The target is an HI0074 family nucleotidyltransferase substrate-binding subunit from Eubacteriales, possibly a single domain of it.

Target sequence: MQAYQENPAKIIRDGVIQRFEFTCELAWKTTREFLLGQGFTELNSPKATMRKAFSYGLIDDEQAWIALLNARSQTSHIYDDATAQEIYSQIESEFVSLFDNLIEQLKRG

Starting antibody Fv: VH: EVQLVESGGGLVQPGGSLRLSCAASGLTISEEQMRWVRQAPGKGLEWVSLIDFSGETLYADSVKGRFIISRHNSKNILYLQMNSLRAEDTAVYFCARHDYFIGFDVWGQGTAVTVSA VL: DIQLTQSPSFLSASVGDRVTITCRASQGIDNELAWYQQKPGRAPKLLIYAADFLQSGVPSRFSGSGSGTVFTLTISSLQPEDFATYYCQQYYDSPLTFGQGTKLEIK

Predicted complex (target, then binder):
Amino acid sequence: MQAYQENPAKIIRDGVIQRFEFTCELAWKTTREFLLGQGFTELNSPKATMRKAFSYGLIDDEQAWIALLNARSQTSHIYDDATAQEIYSQIESEFVSLFDNLIEQLKRG
Amino acid sequence: EVQLVESGGGLVQPGGSLRLSCAASGLTISEEQMRWVRQAPGKGLEWVSLIDFSGETLYADSVKGRFIISRHNSKNILYLQMNSLRAEDTAVYFCARHDYFIGFDVWGQGTAVTVSA
Amino acid sequence: DIQLTQSPSFLSASVGDRVTITCRASQGIDNELAWYQQKPGRAPKLLIYAADFLQSGVPSRFSGSGSGTVFTLTISSLQPEDFATYYCQQYYDSPLTFGQGTKLEIK
């Protein structure tokens, strides 16, 4: 019987993906509550919320947030290591800054 | 295992009222977007109402002002109070969770409501 | 409201056939479309979400494709348990709407 060995880099990656899922949920729900407080309505999905956030001026890159939300949908159904690695790369290279920028805008607002 | 179980359906006269219940296990109703979806005999699916994690509600135009969605968080039960019932409200009523990234991934088995004289 | 129109409304096919069901949206809905299977007397069952992602536990003979306004559900080799009514549903905008359904029957 072949012993399974844990790969520390894969453990860290999978932990980052799990935190991404949680942070994404907080980000769009917090944005929704902010926009409802501004009088907007019918913000019943993550993409609808972030599209409104863009038109309001709370975020400056609608398509980057749509890509982030599409990546979140993929995390519910990761079949292979290549997909997990691509999502991890996007988180590090692009999505972290989107979260940081949103936090800064929500603090000003 | 995640389960949704509806109850409270039955026969009622036009103008009457009925309250549907949906008991949940394996999920926490107060943390979800919960919806009622109905299906008239031989017809397709029609969305009726929602209540989301913030407690905000929305209704289809066909039921607005007549139906009230609510929940009891500690009992983990979703409700649909149906008032001023009409023949066109005759349907099987499903409660369901709508996952924001996936869709209607959890359904109950439905409870039948018949509105006739 | 976003209208979803399925074609065909009724389909007769044999076990082993490849079948395709189309859903057309009245406006662009990105990839926010799901497909459901419903058997008589039962609740719908989610098959596909985000246009082309297979739900857990769904056989791989089911696949989805499309974006924007035109979407397809394909069953690559029809099995006896696949005879059912199929619905598309958009979650792009409120109110959520369903297609009128496609009834798939054995030939």
């Amino acid at each position: 019987m072949q012993a399974y060995q844990e790969n520390p880099a894969k453990i860290i990656r999978d932990g980052v993906i799990q935190r991404f899922e949680f942070t994404c949920e907080l980000a769009w729900k917090t944005t929704r509550e902010f926009l409802l407080g501004q009088g907007f309505t019918e913000l019943n999905s993550p993409k609808a919320t972030m599209r409104k956030a863009f038109s309001y001026g709370l975020i400056d890159d609608e398509q980057a947030w749509i890509a982030l939300l599409n990546a979140r949908s993929q995390t519910s159904h990761i079949y292979d290591d290549a997909t997990a690695q691509e999502i991890y790369s996007q988180i590090e290279s692009e999505f972290v800054s989107l979260f940081d920028n949103l936090i800064e805008q929500l603090k000003r607002g | 295992e995640v389960q949704l179980v509806e109850s409270g359906g039955g026969l009622v006269q036009p103008g009457g009222s009925l309250r549907l219940s949906c008991a949940a296990s394996g999920l926490t109703i107060s943390e979800e977007q919960m919806r009622w979806v109905r299906q008239a005999p031989g017809k397709g699916l029609e969305w009726v109402s929602l209540i989301d994690f913030s407690g905000e509600t929305l209704y289809a135009d066909s039921v607005k002002g007549r139906f009230i969605i609510s929940r009891h968080n500690s009992k983990n039960i979703l409700y649909l109070q149906m008032n001023s019932l009409r023949a066109e409200d005759t349907a099987v009523y499903f409660c369901a969770r709508h996952d924001y990234f996936i869709g209607f991934d959890v359904w109950g088995q439905g409870t039948a409501v018949t509105v006739s004289a | 409201d976003i209208q979803l129109t399925q074609s065909p409304s009724f389909l007769s096919a044999s076990v082993g056939d490849r079948v395709t069901i189309t859903c057309r949206a009245s406006q662009g809905i990105d990839n926010e479309l799901a497909w459901y299977q419903q058997k008589p007397g039962r609740a719908p069952k989610l098959l596909i979400y985000a246009a082309d992602f297979l739900q857990s536990g769904v056989p791989s003979r089911f696949s989805g494709s499309g974006s924007g306004t035109v979407f397809t559900l394909t069953i690559s080799s029809l099995q006896p348990e696949d005879f059912a009514t199929y619905y598309c549903q958009q979650y792009y905008d409120s109110p959520l709407t369903f297609g009128q359904g496609t009834k798939l029957e054995i030939k």

The site spans helical stretches within Cys24–Leu36, Pro46–Arg51 and Leu69–His77, plus the loop from Glu42 to Ser45. Antibody residues carry H: (heavy) or L: (light), numbered sequentially along each chain; unprefixed residues are the target's. Every structure and binding effect here is computed, not measured. Each variant is built on and compared with the baseline, the best design so far.

## Glycine at H:101

What does H:p.Phe101Gly do in CDR-H3? The variant is predicted to bind far worse. H:Phe101 rests against Pro46, Leu69, Arg72 and Ser73, whereas the glycine variant cannot be placed reliably on the target. The ring probably serves as an anchor.

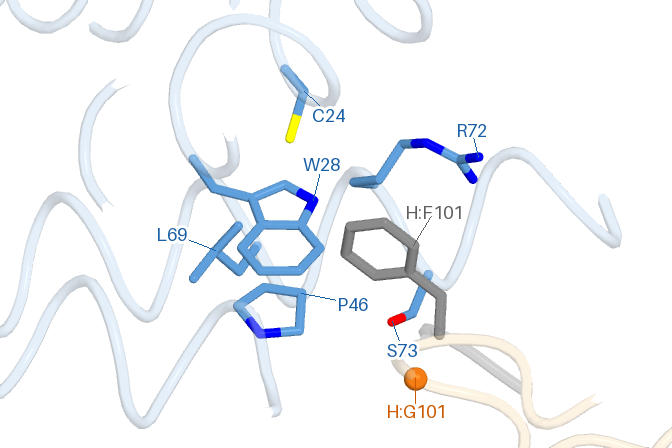
H:p.Phe101Gly overlaid on the baseline pose near Pro46, Leu69 and Arg72, with the old side chain gray, the new residue orange and the target blue. Here and below, any dashes link polar atoms that lie close in one sampled model; only those that persist from model to model count as bonds in the text.

## Arginine at L:49

How does the framework substitution L:p.Tyr49Arg fare? Predicted affinity is essentially unchanged, so the baseline stays. Tyrosine only grazes Ser73, Ser76 and His77, while arginine hydrogen-bonds to the Ser73 backbone. The cost of shedding water from a charged group may offset that bond.

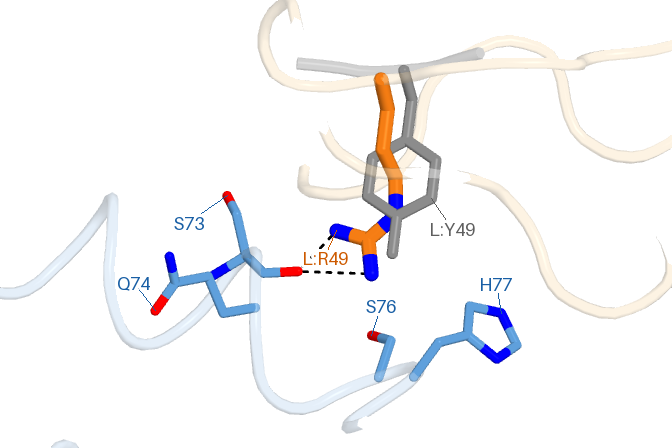
L:p.Tyr49Arg beside Ser73, Ser76 and His77.

## Leucine at H:101

What follows from H:p.Phe101Leu? The modelled interface deteriorates sharply. The phenylalanine's seat against Pro46, Leu69, Arg72 and Ser73 again gives way to an uncertain binding mode. Hydrophobicity alone seems insufficient; a broad, flat ring may be needed.

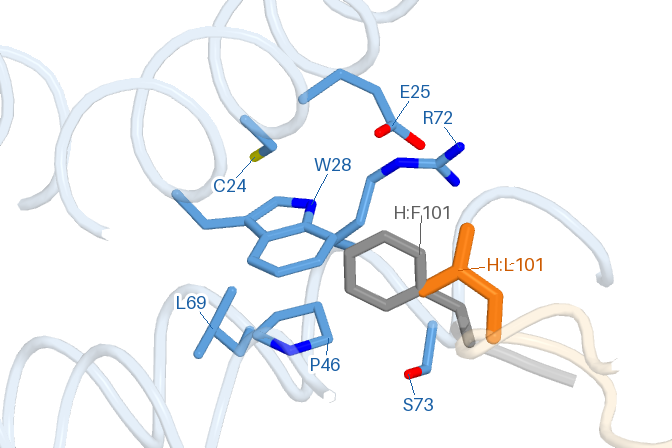
H:p.Phe101Leu near Pro46, Leu69, Arg72 and Ser73.

## Phenylalanine at H:100

Does removing a CDR-H3 hydroxyl with H:p.Tyr100Phe matter? The variant ranks worse. Both rings lie against Trp28 and Pro46, and phenylalanine also reaches Asn44 and Ser45. These contacts do not explain the loss, though the hydroxyl may suit this partly polar spot.

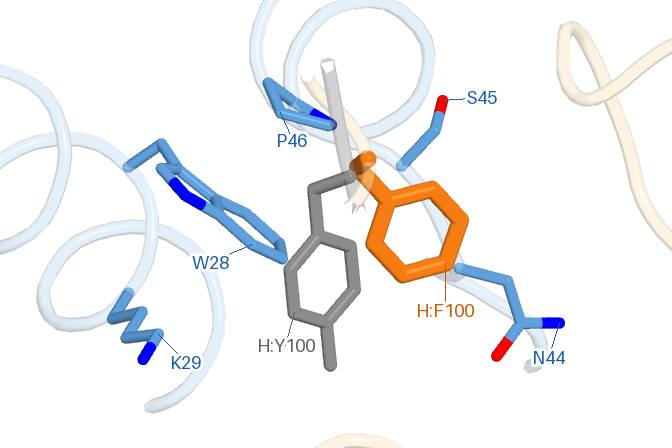
H:p.Tyr100Phe with Trp28, Asn44, Ser45 and Pro46.

## Leucine at L:53

What does L:p.Phe53Leu bring to CDR-L2? Predicted affinity increases, and this variant becomes the baseline. Phenylalanine leans on Gln74, while leucine nestles against both Ser73 and Gln74. Elsewhere, H:Leu58 meets Glu42. The smaller, branched side chain plausibly fits this helix surface more closely.

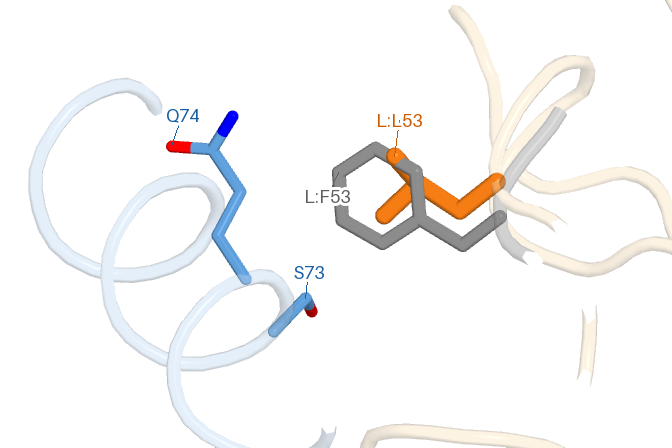
L:p.Phe53Leu against Ser73 and Gln74.

## Methionine at L:94

How does CDR-L3 respond to L:p.Ser94Met? The substitution is predicted to be harmless, but is not kept. Serine touches Glu42 and hydrogen-bonds to Asn44; methionine simply lies against Asn44. Its larger surface may compensate for the lost bond.

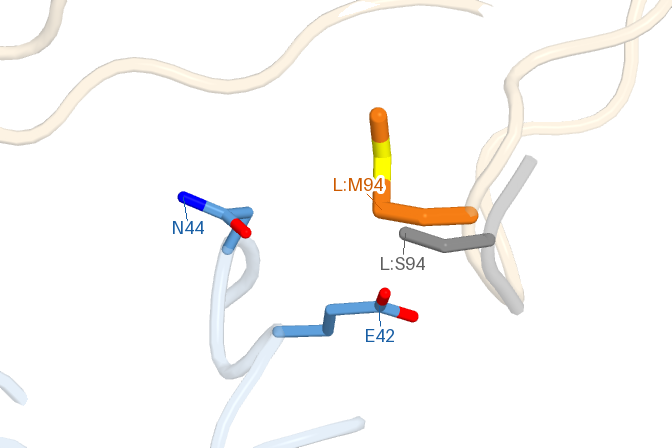
L:p.Ser94Met near Glu42 and Asn44.

## Arginine at L:31

What happens in CDR-L1 with L:p.Asn31Arg? The variant ranks about level with the baseline, which stays. Asparagine hydrogen-bonds to Lys47 and Asn70, whereas arginine merely brushes Asn70, and H:Phe101 gains contact with Cys24. Those hydrogen bonds appear dispensable here.

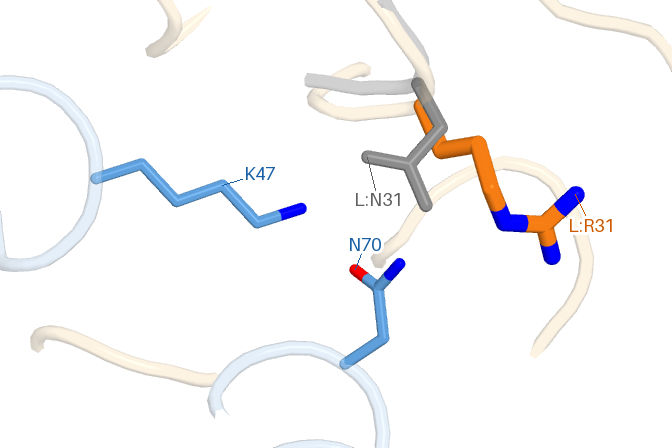
L:p.Asn31Arg beside Lys47 and Asn70.

## Aspartate at L:92

What is the effect of L:p.Tyr92Asp in CDR-L3? Predicted affinity holds steady, and the baseline is retained. Tyrosine lies against Arg51 and makes a backbone hydrogen bond with it; aspartate only skims Ser45 and Ala48. The L:Glu32 salt bridge to Arg51 also disappears. The contacts leave this tolerance unexplained.

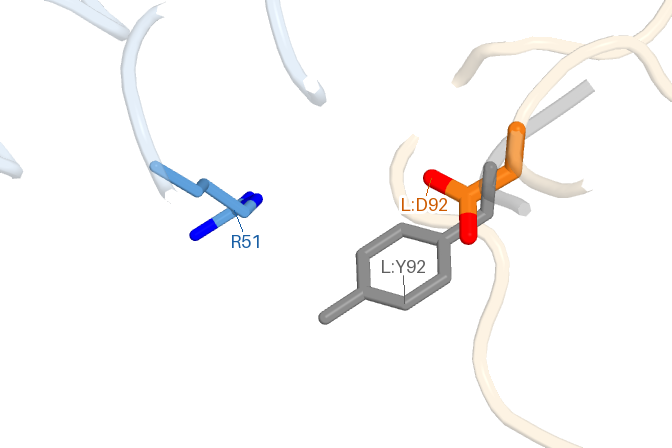
L:p.Tyr92Asp near Arg51.

## Tyrosine at L:31

How does L:p.Asn31Tyr compare? It is predicted to be harmful. Like arginine, tyrosine gives up the bonds to Lys47 and Asn70 and keeps only faint contact with Asn70. Since arginine is tolerated, those losses cannot be the whole reason; a rigid ring may be harder to accommodate.

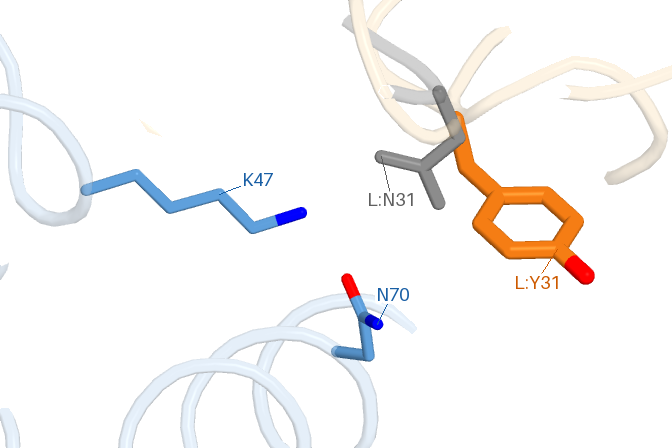
L:p.Asn31Tyr beside Lys47 and Asn70.

## Asparagine at L:92

What about L:p.Tyr92Asn? The variant ranks much the same and is set aside. Tyrosine's hold on Arg51 becomes light contact with Ser45 and Arg51, while L:Tyr49 settles against Ser76. With both aspartate and asparagine tolerated, this ring seems to contribute little.

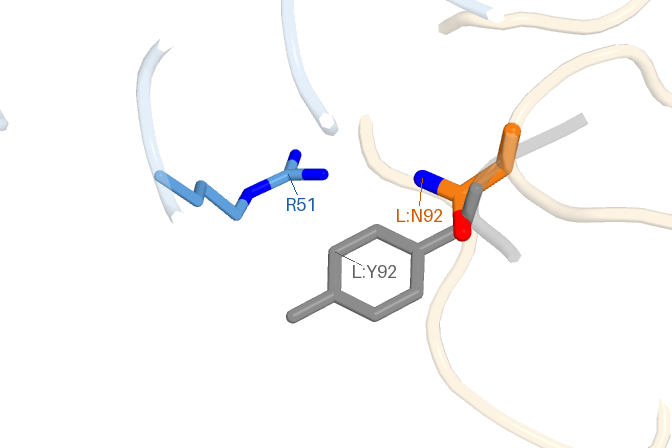
L:p.Tyr92Asn near Arg51.

## Tryptophan at H:101, histidine at L:91

What do H:p.Phe101Trp and L:p.Tyr91His do together? The modelled interface improves, and both enter the baseline. Tryptophan keeps phenylalanine's contacts with Pro46, Leu69 and Arg72, extends to Cys24, Glu25 and Trp28, and hydrogen-bonds to Glu25. In CDR-L3, L:91 hardly meets Ser45 with either side chain. The indole, a larger ring with a hydrogen-bond donor, offers a plausible explanation, but the two effects are not separated.

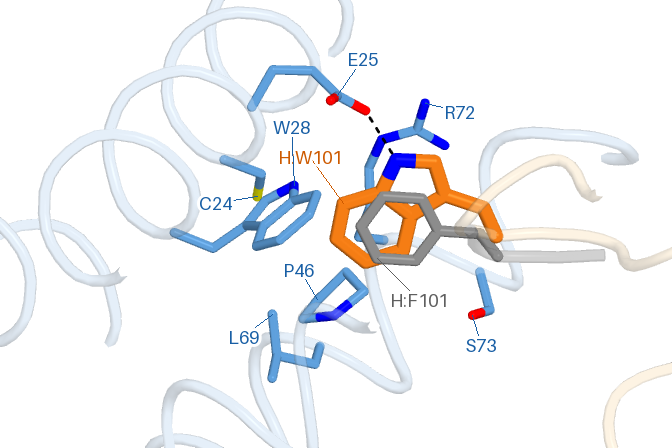
H:p.Phe101Trp among Cys24, Glu25, Trp28, Pro46, Leu69 and Arg72.

## Arginine at H:58, isoleucine at H:101

How does H:p.Leu58Arg fare alongside H:p.Trp101Ile? Predicted affinity decreases steeply. In CDR-H2, arginine adds a salt bridge to leucine's existing contact with Glu42. Isoleucine reaches only Arg72 and Ser73, abandoning most of tryptophan's footprint. Hydrogen bonds from H:Gln33 and H:Glu56 to the target loop's backbone also vanish. Losing the ring would fit the earlier H:101 results, though arginine may share responsibility.

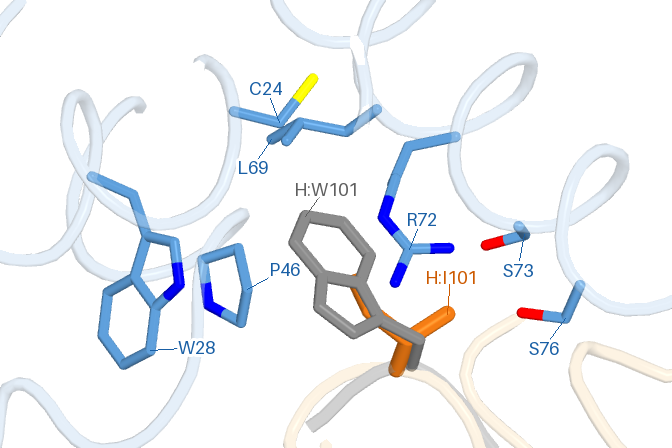
H:p.Trp101Ile with Trp28, Pro46, Leu69, Arg72 and Ser73.

## Glycine at H:35

What does H:p.Arg35Gly change in CDR-H1? The variant ranks far worse. Arginine scarcely touches Asn44, and glycine makes no lasting contact. H:Leu58 and H:Tyr100 now meet Asn44, but H:Gln33 and H:Glu56 lose their bonds to the Asn44 and Glu42 backbones, and H:Phe53 leaves Arg32. The arginine probably supports neighbouring residues that do the binding.

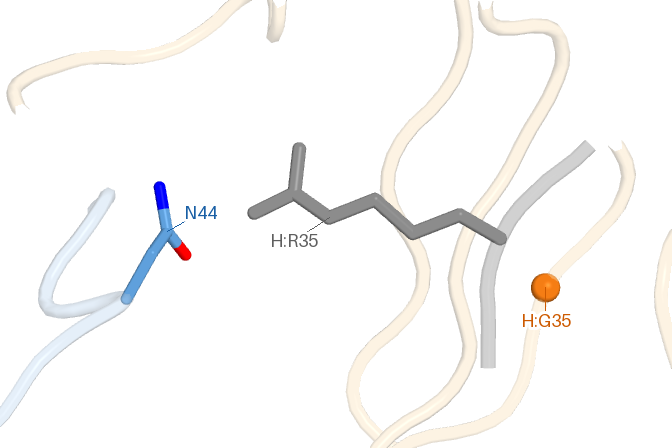
H:p.Arg35Gly near Asn44.

## Aspartate at L:55

Does L:p.Gln55Asp in CDR-L2 make a difference? It is predicted to be neutral and is not carried forward. Either side chain hydrogen-bonds to His77, suggesting that an amide or a carboxylate will serve. New contacts of H:Ile102 with His77 and L:Tyr49 with Ser73 bring no evident benefit.

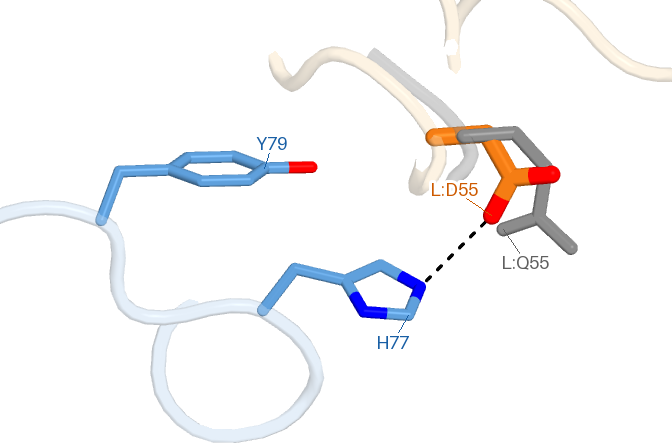
L:p.Gln55Asp beside His77 and Tyr79.

## Phenylalanine at H:101, aspartate at L:31

What comes of combining H:p.Trp101Phe with L:p.Asn31Asp? The pair is predicted to bind worse. Phenylalanine retains most of tryptophan's contacts but loses Glu25, including the hydrogen bond. Aspartate trades asparagine's bonds to Lys47 and Asn70 for a Lys47 salt bridge, and H:Glu56 releases the Glu42 backbone. This is consistent with a preference for tryptophan, but does not isolate it.

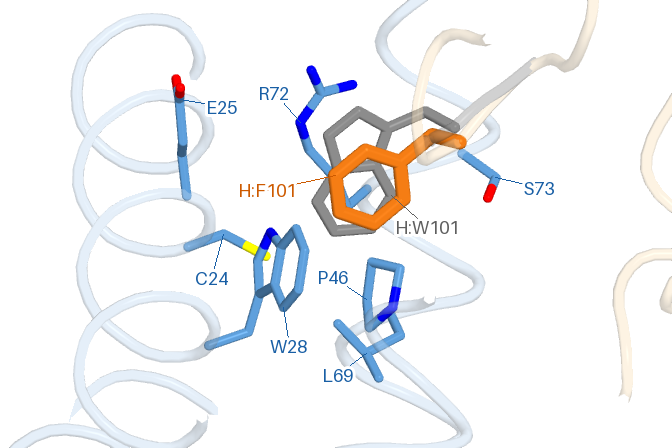
H:p.Trp101Phe near Cys24, Glu25, Trp28 and Arg72.

## Tryptophan at L:49

How is L:p.Tyr49Trp received? The modelled interface deteriorates. Tyrosine rests on His77, while tryptophan spreads across Ser73, Ser76 and His77. L:Leu53 and L:Leu54 also engage His77, but L:Gln55 loses its bond there and H:Trp101 parts from Trp28. Unlike flexible arginine, the bulky indole may displace useful contacts.

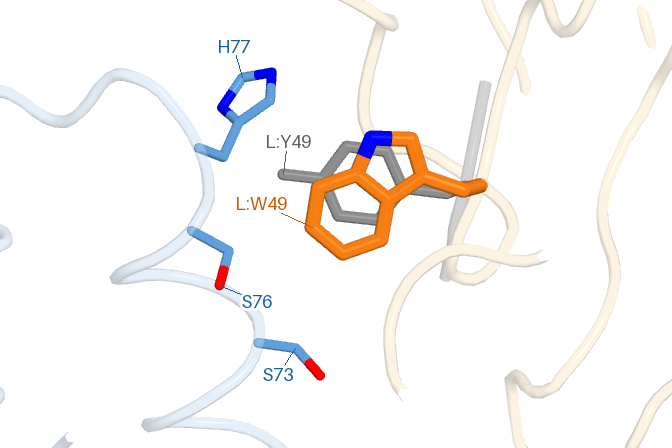
L:p.Tyr49Trp against Ser73, Ser76 and His77.

## Arginine at L:95

What does L:p.Pro95Arg do in CDR-L3? The variant is predicted to bind better and becomes the baseline. Proline has no persistent target contact, whereas arginine forms a salt bridge with Glu42. L:Ser94 gains a hydrogen bond to the Glu42 backbone, and H:Asp52 one to Asn44. Together these seem to outweigh the new proximity of L:Asp93 to the similarly charged Glu42.

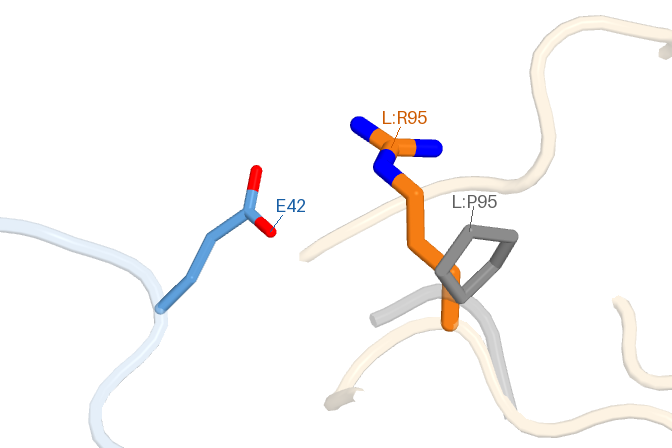
L:p.Pro95Arg beside Glu42.

## Histidine at H:52, tryptophan at H:54

How do H:p.Asp52His and H:p.Ser54Trp affect CDR-H2? Predicted affinity decreases, so neither is kept. Aspartate's salt bridge to Arg32 and hydrogen bond to Asn44 give way to histidine resting against Asn44. Serine's bond to Arg32 becomes tryptophan contact with Arg32 and Asn44, and H:Gln33 and H:Leu50 let go of Asn44. Rings seem poor replacements for these polar partners, though neither substitution can be blamed individually.

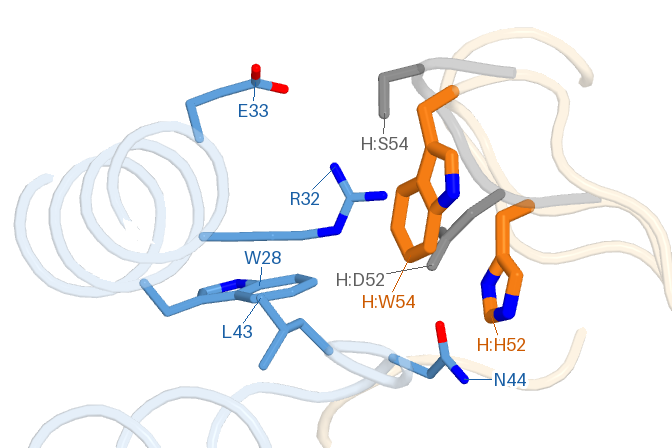
H:p.Asp52His and H:p.Ser54Trp near Arg32 and Asn44.

## The resulting design

The best design carries H:p.Phe101Trp, L:p.Phe53Leu, L:p.Tyr91His and L:p.Pro95Arg. It is predicted to bind far better than the starting antibody, with a confidently modelled interface.

Its sequence: VH: EVQLVESGGGLVQPGGSLRLSCAASGLTISEEQMRWVRQAPGKGLEWVSLIDFSGETLYADSVKGRFIISRHNSKNILYLQMNSLRAEDTAVYFCARHDYWIGFDVWGQGTAVTVSA VL: DIQLTQSPSFLSASVGDRVTITCRASQGIDNELAWYQQKPGRAPKLLIYAADLLQSGVPSRFSGSGSGTVFTLTISSLQPEDFATYYCQQHYDSRLTFGQGTKLEIK

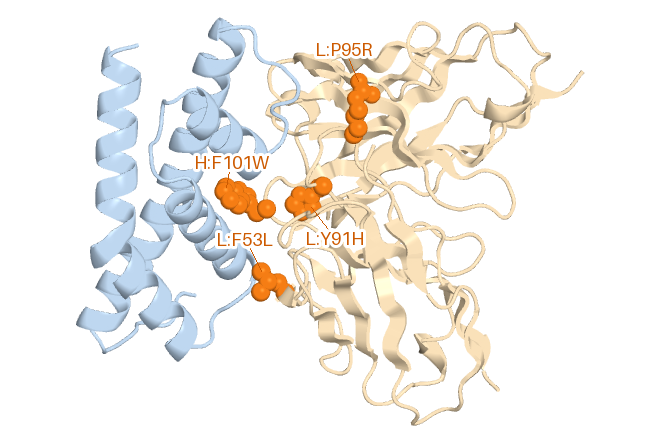
The final complex, with the target pale blue, the antibody pale orange and the changed side chains as orange spheres.

## What this target wants

The predictions favor a large aromatic at H:101, filling the surface formed by Cys24, Trp28, Pro46, Leu69 and Arg72. Tryptophan, which also bonds to Glu25, appears best, although it is introduced together with L:His91. Beside it, tyrosine is preferred to phenylalanine at H:100, and leucine at L:53 suits Ser73 and Gln74.

Around this centre, the models favor complementary polar groups: arginine at L:95 for Glu42, and H:Asp52, H:Ser54 and H:Glu56 for Arg32. H:Arg35 is worth preserving despite its minimal direct contact. L:55, L:92 and L:94 tolerate the alternatives tried.

The predictions argue against glycine or aliphatic side chains at H:101, glycine at H:35, tyrosine at L:31, tryptophan at L:49, and rings at H:52 and H:54 together. Added contacts can come with lower predicted affinity, so judge each substitution by what its neighbours lose as well.